Fitting a nanobody to Immunity protein 53

How does a binder grip a surface that mixes greasy side chains, charged groups and glycine-rich loop? Covering nonpolar atoms is generally favorable, but polar groups that lose their water need new partners. This is the problem posed by a site on Immunity protein 53 from Pseudomonadota, approached here with a nanobody. All structures and binding outcomes below are computed, and none comes from an experiment.

Target sequence: MRDPDHLAWLANWYGLQCDGDWEHQDGIRIETLDNPGWMVTVSLTGTELEARAFTATGSGETMGGDGDPKTRWHDCQVASGEFRGACGVFDLGRVLGIFRDWAESRPG

Starting nanobody: QVQLVESGGGLVQPGRSLRLSCAASGYTDDIFYMAWYRQAPGKQRELVASIFGAGITYYADSVKGRFTISRDNGKNTVYLQMNSLKPEDTAVYYCNVERNEYWGQGTQVTVSS

Predicted structure:
């Protein structure tokens, strides 16, 4: 069996949200930051996650530096109907994993 | 519709402190990313500090240990506490919110004898 693949999981989750409308107005963005790092934005509007609680979580060593790409950090929040995760250059998989774990959790 | 208003700049002597504020209006939802940039005459705008939704911060090496970024989510306001100011900190300071393309007028900070 292959190792866990958060990207493949995300692709499947995205496909499940596609209803002919959501993917034209909402969707997912992954883009670079000048820290440096990544920003992941996932629209939750119209998904089963829209009202699901998320405890903001963050960790890291981004206490400074002029763009050391090896610094590990992440900061994830749900706000404004979106999951938003920022992270270091090598932490994209961690952010995608945080989203996945939350999406697969059961509402209380 | 989104407006960013920076304030708190001024002329101060080296070693003194200033506190900058940036109020973001026109937002109806919580803000995730807030940052301070600065631009000195003849130089490119540079990232000074940023803060994210769970409180993780970034500081440029030139200000680390002297500047502190903070936010008040209830007011959609970001602050920059600037201690031990040096002449090299002289610049127009700009805030940026949600990485939008809009830049306000900025607030001038001048550190001079």
């Amino acid at each position: 069996m292959r190792d866990p693949d958060h990207l493949a999981w995300l692709a499947n989750w995205y496909g499940l949200q596609c209803d002919g409308d959501w993917e034209h107005q909402d969707g997912i963005r992954i883009e670079t930051l000048d820290n440096p790092g990544w920003m992941v934005t996932v629209s939750l509007t119209g998904t089963e996650l829209e009202a699901r609680a998320f405890t903001a979580t963050g960790s890291g060593e981004t206490m400074g530096g002029d763009g050391d790409p090896k610094t590990r950090w992440h900061d994830c929040q749900v706000a404004s109907g979106e999951f938003r995760g920022a992270c270091g250059v090598f932490d994209l998989g961690r952010v995608l994993g945080i989203f996945r774990d939350w999406a697969e959790s059961r509402p209380g | 519709q989104v407006q960013l208003v920076e304030s708190g700049g001024g002329l101060v002597q080296p070693g003194r402190s200033l506190r900058l504020s940036c109020a973001a209006s026109g937002y109806t939802d919580d803000i995730f990313y807030m940052a301070w940039y600065r631009q000195a005459p003849g130089k490119q705008r540079e990232l000074v500090a940023s803060i994210f939704g769970a409180g993780i911060t970034y500081y440029a090496d030139s200000v680390k240990g002297r500047f502190t970024i903070s936010r008040d989510n209830g007011k959609n306001t970001v602050y920059l506490q600037m201690n031990s100011l040096k002449p090299e900190d002289t610049a127009v300071y700009y805030c940026n919110v949600e990485r939008n393309e809009y830049w306000g007028q900025g607030t001038q900070v001048t550190v001079s004898s």

Numbering is sequential along each chain and follows no antibody scheme. Mutations are always in the binder. Each variant is built from and compared with the baseline, the best design so far.

What is Ile31Gly + Ser50Gly + Phe52Trp likely to do to binding?

Result: Likely diminish it greatly, and no reliable complex emerges. In the baseline's CDR2, Phe52 rests against target Leu33, Met39, Trp73, Asp75 and Ala86, and Ser50 hydrogen-bonds to target Asn35. Ile31 in CDR1 only grazes target Arg84. An oversized ring or the lost hydroxyl could be responsible.

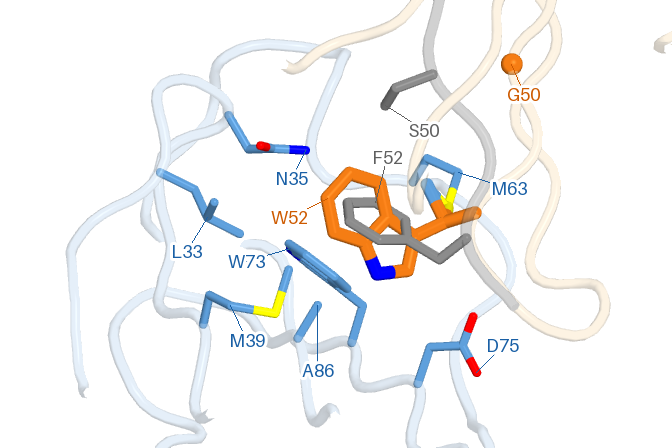
Phe52Trp and Ser50Gly near target Leu33, Asn35 and Trp73, with old side chains gray, new ones orange and target residues blue. Throughout, dashed lines are the polar contacts of just the one model drawn; the discussion ignores those that don't recur across predictions.

Does Phe32Leu + Ala54Leu make the nanobody bind better?

Result: No, it is predicted to bind far worse, with its placement uncertain. Phe32 in CDR1 had covered target Met39, Asp75, Gln77 and Arg84 through Ala86, a patch leucine may fill poorly. Ala54 in CDR2 had touched target Thr57, where extra bulk may not fit.

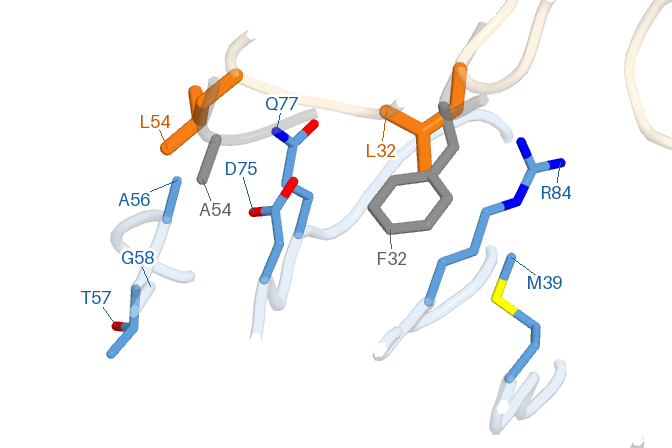
Phe32Leu and Ala54Leu near target Met39, Thr57, Asp75 and Arg84.

Would Phe32Arg + Gly53Thr + Arg99Glu bind better or worse than the baseline?

Result: Much worse, by prediction, and without a dependable pose. The variant puts a charge in place of the Phe32 ring and adds a branched side chain where the CDR2 backbone bonds to target Asp75. In CDR3, it replaces a salt bridge to target Glu31 with possible repulsion.

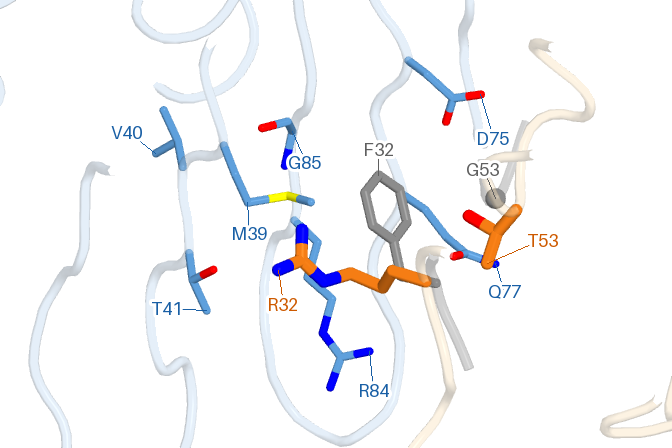
Phe32Arg and Gly53Thr, laid onto the baseline pose, near target Met39, Asp75 and Gln77.

Is Tyr58Ser + Arg99Lys going to bind worse?

Result: No, it is predicted to bind better, and it becomes the baseline. Tyr58 in CDR2 had leaned on target Gly65 and bonded to its backbone. The smaller serine hydrogen-bonds to target Asn35 and, through its backbone, to target Thr62. Lys99 loses the salt bridge but keeps arginine's contacts with target Thr32 and Leu33, while binder Tyr33 gains contact with target Met39. CDR2 may now settle closer, although neither mutation is tested alone.

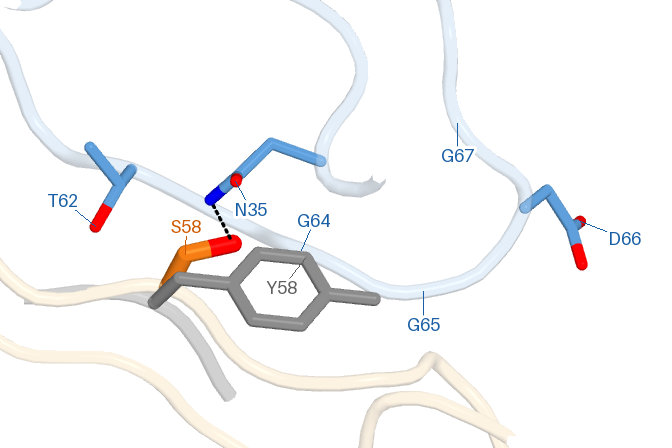
Tyr58Ser near target Asn35, Thr62 and Gly65.

What is Gly53His + Gly55Arg likely to do to binding?

Result: Likely weaken it sharply, leaving no trustworthy pose. Both CDR2 glycines had made backbone hydrogen bonds to target Asp75. Glycine permits turns that other residues find strained, so side chains here may distort the loop around that aspartate.

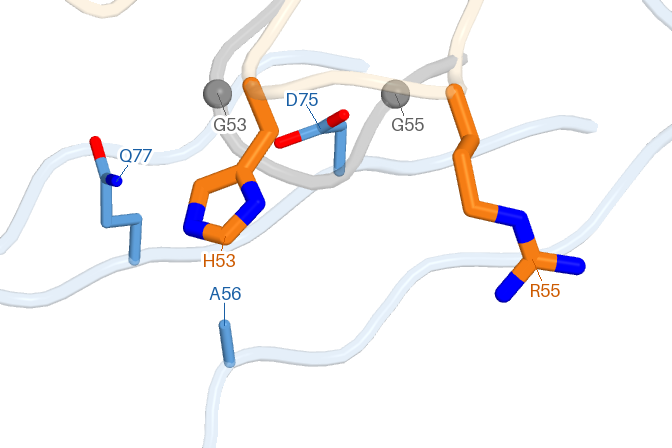
Gly53His and Gly55Arg, laid onto the baseline pose, near target Ala56, Asp75 and Gln77.

Does Tyr33His + Ala54Leu improve binding?

Result: No, predicted binding falls steeply, and the complex is poorly defined. Histidine puts a smaller, more polar ring where CDR1 had met target Met39. Leucine again enlarges position 54, whose backbone had bonded to target Asp75.

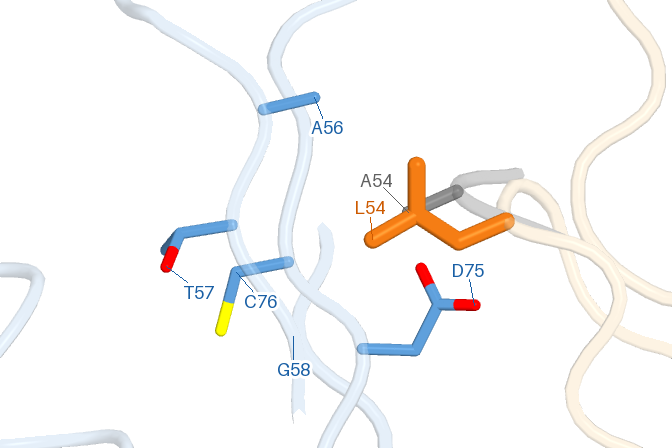
Ala54Leu near target Ala56, Thr57 and Asp75.

Would Thr28Ser + Asp30Pro + Ala54Leu bind better or worse than the baseline?

Result: Far worse in the model, this time with a pose to inspect. Leu54 keeps its backbone bond and presses against target Ala56, Thr57 and Asp75, but binder Gly55 loses its bond to that aspartate. Binder Phe32 and Ile56 also shed some packing. In CDR1, Pro30 gives up contacts with target Ala79 and Ser80, while position 28 has no lasting contact either way. Leucine's local gains may come at its neighbors' expense.

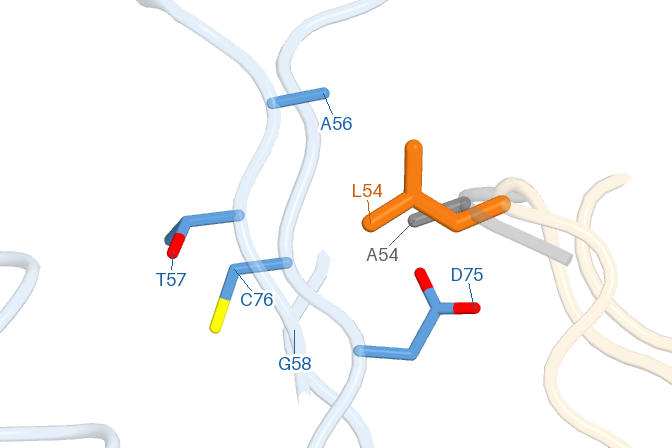
Ala54Leu beside target Ala56, Thr57, Gly58 and Asp75.

Is Asp29Thr + Phe52Gly going to bind worse?

Result: Yes, it is expected to bind much worse, and it cannot be placed reliably. Asp29 in CDR1 had touched only target Ser80, whereas Phe52 had spanned target Leu33, Trp73, Asp75 and Ala86. Stripping the ring from that largely nonpolar patch seems the likelier cause.

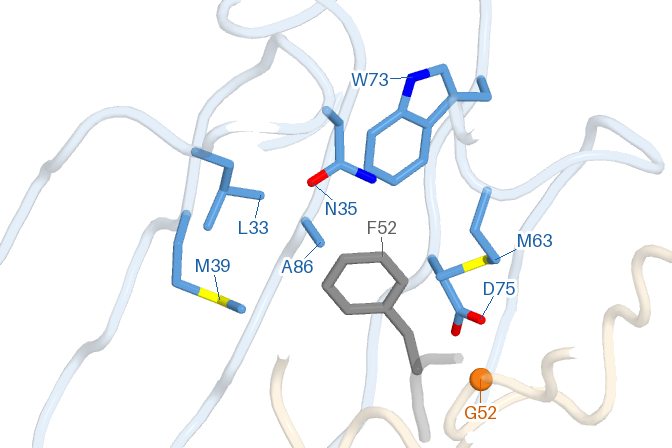
Phe52Gly near target Leu33, Trp73, Asp75 and Ala86.

What is Phe52Gln + Thr57Asn + Ser58Glu likely to do to binding?

Result: Likely reduce it severely, with no settled pose. Glutamine offers a polar amide to the same greasy patch. Glutamate brings length and charge where serine had bonded to target Asn35. Binder Thr57 had bonded to target Thr62 through its backbone, so that mutation is harder to interpret.

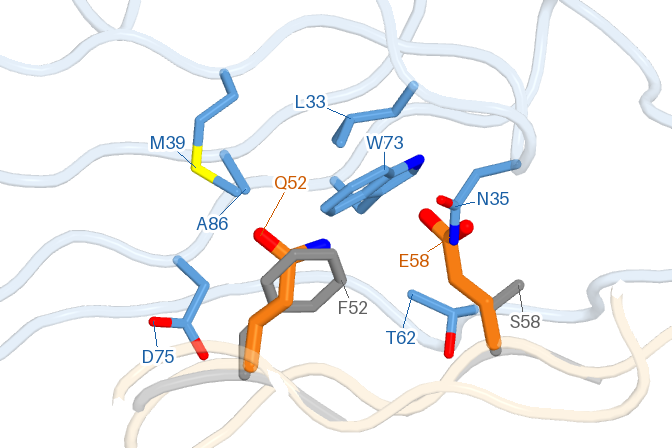
Phe52Gln and Ser58Glu, laid onto the baseline pose, near target Leu33, Asn35, Thr62 and Trp73.

Does Asp29Tyr + Gly55Asp + Ile56Lys strengthen binding?

Result: No, computed binding is far weaker and the arrangement is unclear. Asp55 brings a negative charge to a position that had bonded to target Asp75, inviting repulsion. Lysine replaces an isoleucine that had nestled against target Gly58, Ser59 and Asp75, and tyrosine adds bulk by target Ser80.

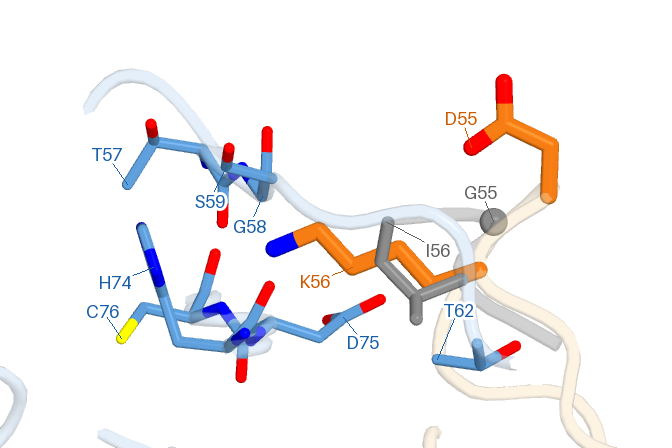
Gly55Asp and Ile56Lys, laid onto the baseline pose, near target Gly58, Ser59 and Asp75.

Would Gly53Tyr + Gly55Glu + Tyr59Asn bind better or worse than the baseline?

Result: Much worse, according to a prediction that yields no convincing complex. Tyr59 in CDR2 had merely brushed target Met63 through Gly65. Suspicion therefore falls mainly on losing both glycines beside target Asp75.

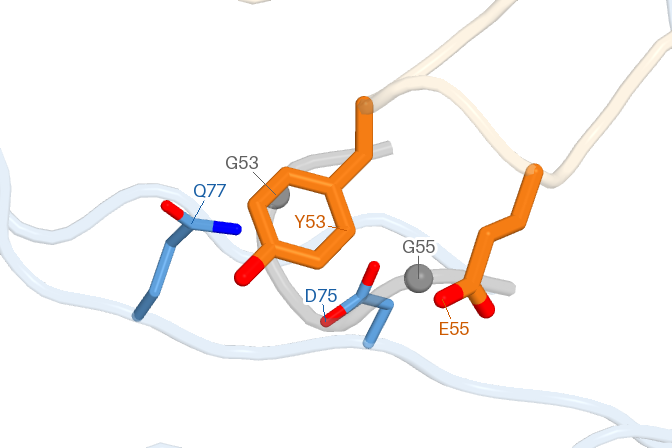
Gly53Tyr and Gly55Glu near target Asp75 and Gln77.

Is Ser50Thr + Ala54Tyr + Ile56Lys going to bind worse?

Result: Yes, far worse by prediction, with no firm placement. Threonine retains a hydroxyl like the one that had reached target Asn35. Tyrosine and lysine, however, may crowd the turn whose backbone had held target Asp75. Offering a positive charge near that aspartate does not rescue the combination.

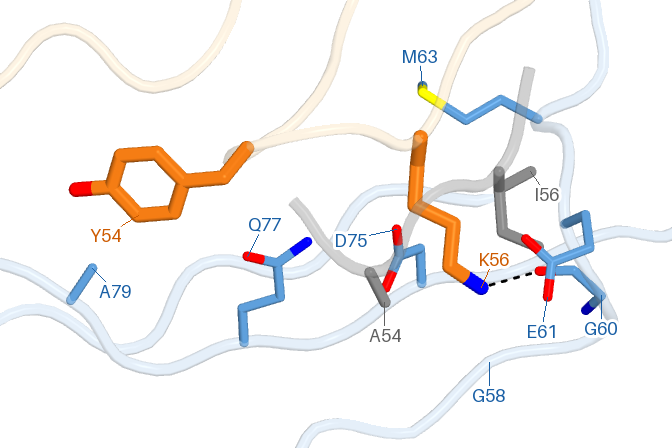
Ala54Tyr and Ile56Lys near target Gly58, Glu61, Asp75 and Gln77.

What is Ser50Lys + Ile56Thr + Tyr59Leu likely to do to binding?

Result: Likely enhance it, and all three mutations enter the baseline. Thr56 keeps the backbone bond to target Asp75 and adds side-chain hydrogen bonds to that aspartate and the backbone of target His74. Branched like isoleucine but polar, threonine seems well suited here. Lys50 still bonds to target Asn35 and adds a salt bridge to target Asp34, while Leu59 rests on target Thr62. Together these gains appear to outweigh losses that include binder Lys99's contacts with target Thr32 and Leu33.

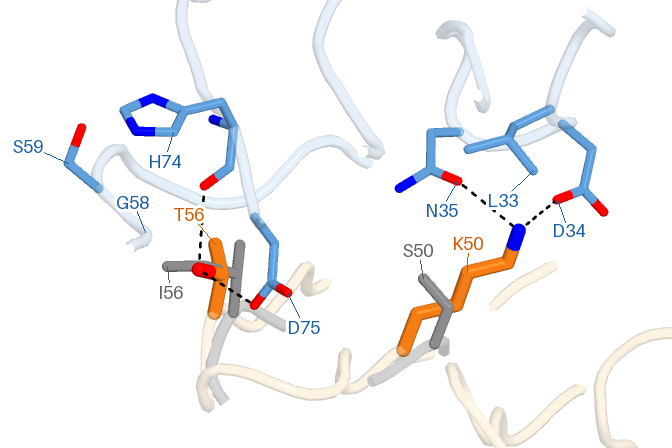
Ser50Lys and Ile56Thr near target Asp34, Asn35, His74 and Asp75.

Does Asp30Asn + Phe52Arg + Thr57Tyr make the nanobody bind better?

Result: No, modelled binding drops greatly and the pose becomes uncertain. Arginine in place of Phe52 would bury a charge beside target Leu33 and Trp73, which is probably costly. The other two positions offer fewer clues: Asp30 had used its backbone to reach target Ser80 and Arg84, and Thr57 had only skimmed target Glu61 and Thr62.

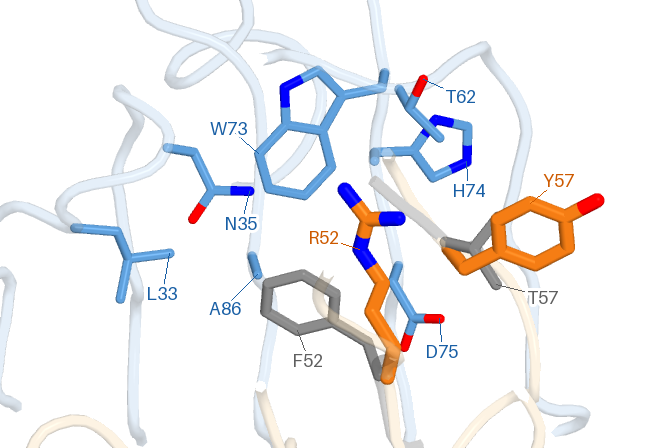
Phe52Arg and Thr57Tyr, laid onto the baseline pose, near target Leu33, Thr62 and Trp73.

Would Asp29Ser + Ile31Ala + Lys50Ser bind better or worse than the baseline?

Result: Better, by prediction, so it becomes the baseline. Restoring Ser50 sacrifices the salt bridge to target Asp34 but keeps the bond to target Asn35. Ser29 and Ala31 make only glancing contact with target Ser80 and Arg84, respectively, and binder Asp30 loses its bond to that serine. The gains lie elsewhere: binder Gly53 bonds to target Gln77, and binder Thr57 to the backbone of target Gly60 and Thr62. Smaller side chains may let CDR2 seat better, but the mutated residues' own contacts do not explain the improvement.

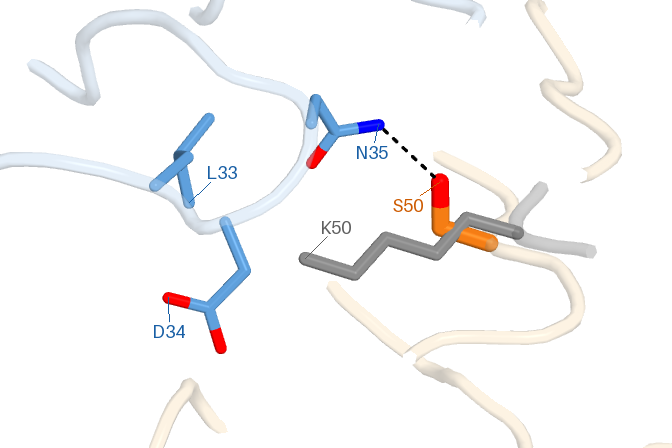
Lys50Ser near target Leu33, Asp34 and Asn35.

Is Phe32Tyr + Gly55Ala going to bind worse?

Result: Yes, it is expected to bind far worse, with no reliable pose. The additions are tiny: a hydroxyl on the ring that had lain against target Met39 and Ala86, and a methyl on the turn at target Asp75. At least one of these places seems to have little tolerance.

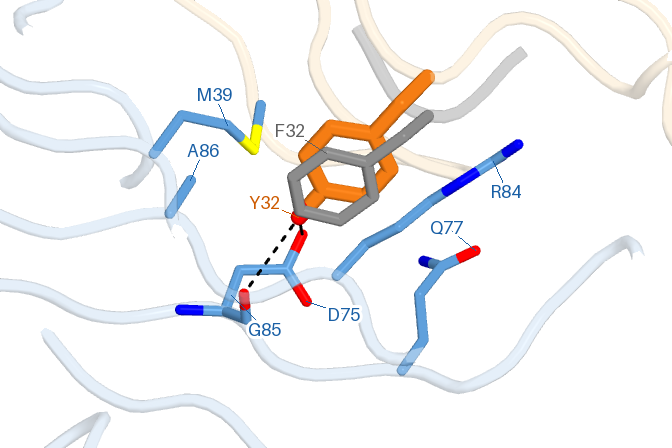
Phe32Tyr near target Met39, Asp75 and Ala86.

What is Phe32Tyr + Gly55Phe + Ser58Asn likely to do to binding?

Result: Likely diminish it greatly, leaving the complex unresolved. The same hydroxyl now accompanies a much larger replacement for Gly55. Asparagine may also disturb the fit that Ser58 had made with target Asn35, Gly64 and Gly65.

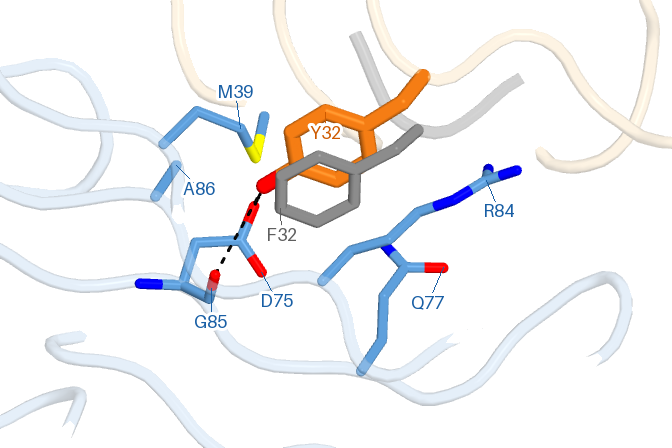
Phe32Tyr beside target Met39, Gln77, Arg84 and Gly85.

Does Phe32Tyr + Ala54Arg + Thr57Phe improve binding?

Result: No, predicted binding is far worse, despite attractive new contacts. Tyr32 hydrogen-bonds to target Asp75 and Ala86, and Arg54 forms a salt bridge with that same aspartate. Yet binder Gly53 loses its bonds to target Asp75 and Gln77, and binder Phe52 loses contact with the aspartate. Where binder Thr57 had paired backbone to backbone with target Gly60, Thr62, Met63 and Gly64, Phe57 keeps only the last of these bonds. The new side-chain bonds appear to be poor compensation for the backbone network.

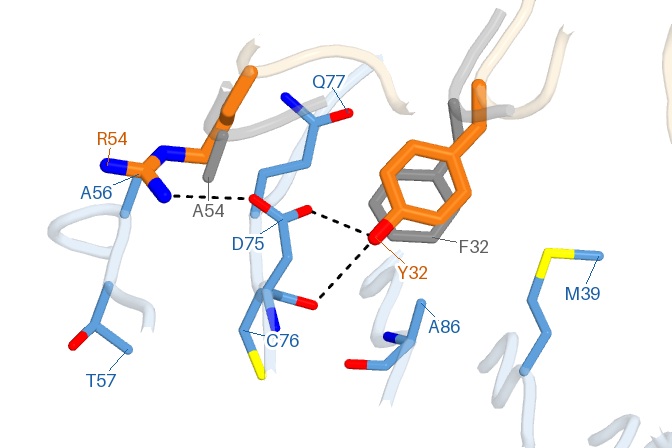
Phe32Tyr and Ala54Arg near target Met39, Asp75, Gln77 and Ala86.

Would Gly53Tyr + Ala54Gln + Ser58Tyr bind better or worse than the baseline?

Result: Much worse in the prediction, with no dependable placement. Three small CDR2 residues grow at once. Gly53 and Ala54 had bonded to target Asp75, and Ser58 had fitted against target Asn35, Gly64 and Gly65, so crowding is a plausible cause.

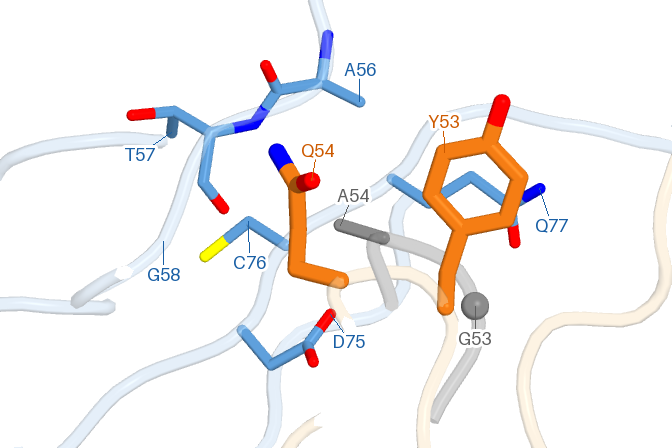
Gly53Tyr and Ala54Gln near target Ala56, Thr57, Asp75 and Gln77.

The best design overall carries Asp29Ser + Ile31Ala + Ile56Thr + Tyr58Ser + Tyr59Leu + Arg99Lys, with position 50 back at serine. It is predicted to bind far better than the starting nanobody, and its interface is modelled with confidence.

Final nanobody: QVQLVESGGGLVQPGRSLRLSCAASGYTSDAFYMAWYRQAPGKQRELVASIFGAGTTSLADSVKGRFTISRDNGKNTVYLQMNSLKPEDTAVYYCNVEKNEYWGQGTQVTVSS

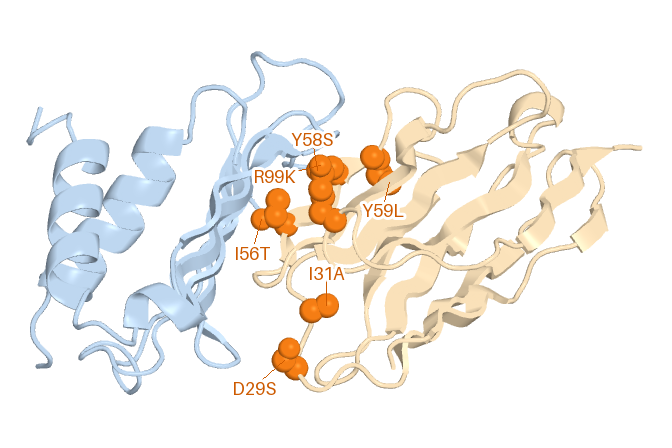
The final complex, with the target pale blue, the binder pale orange and side chains that differ from the start as orange spheres.

What, then, does this target want from a binder? The predictions favor two phenylalanines: binder Phe32 against target Met39, Gln77 and Arg84 through Ala86, and binder Phe52 against target Leu33 and Trp73. They also favor a compact Gly53, Ala54, Gly55 turn that offers its backbone to target Asp75. Next come small hydroxyl-bearing residues, with binder Thr56 bonding to the same aspartate, binder Thr56 through Ser58 following the backbone of the target's glycine-rich loop, and binder Ser50 and Ser58 sharing target Asn35. Around this core, binder Tyr37 and Lys64 meet target Asp34 and Asp66, respectively, though neither is varied here.

The predictions disfavor replacing either phenylalanine, enlarging binder positions 53 to 55, 57 or 58, and gaining a salt bridge at the cost of backbone hydrogen bonds. Because every variant combines mutations, these preferences are inferences from recurring patterns. They point toward aromatic rings on the nonpolar patch and small side chains wherever the binder's backbone needs to come close.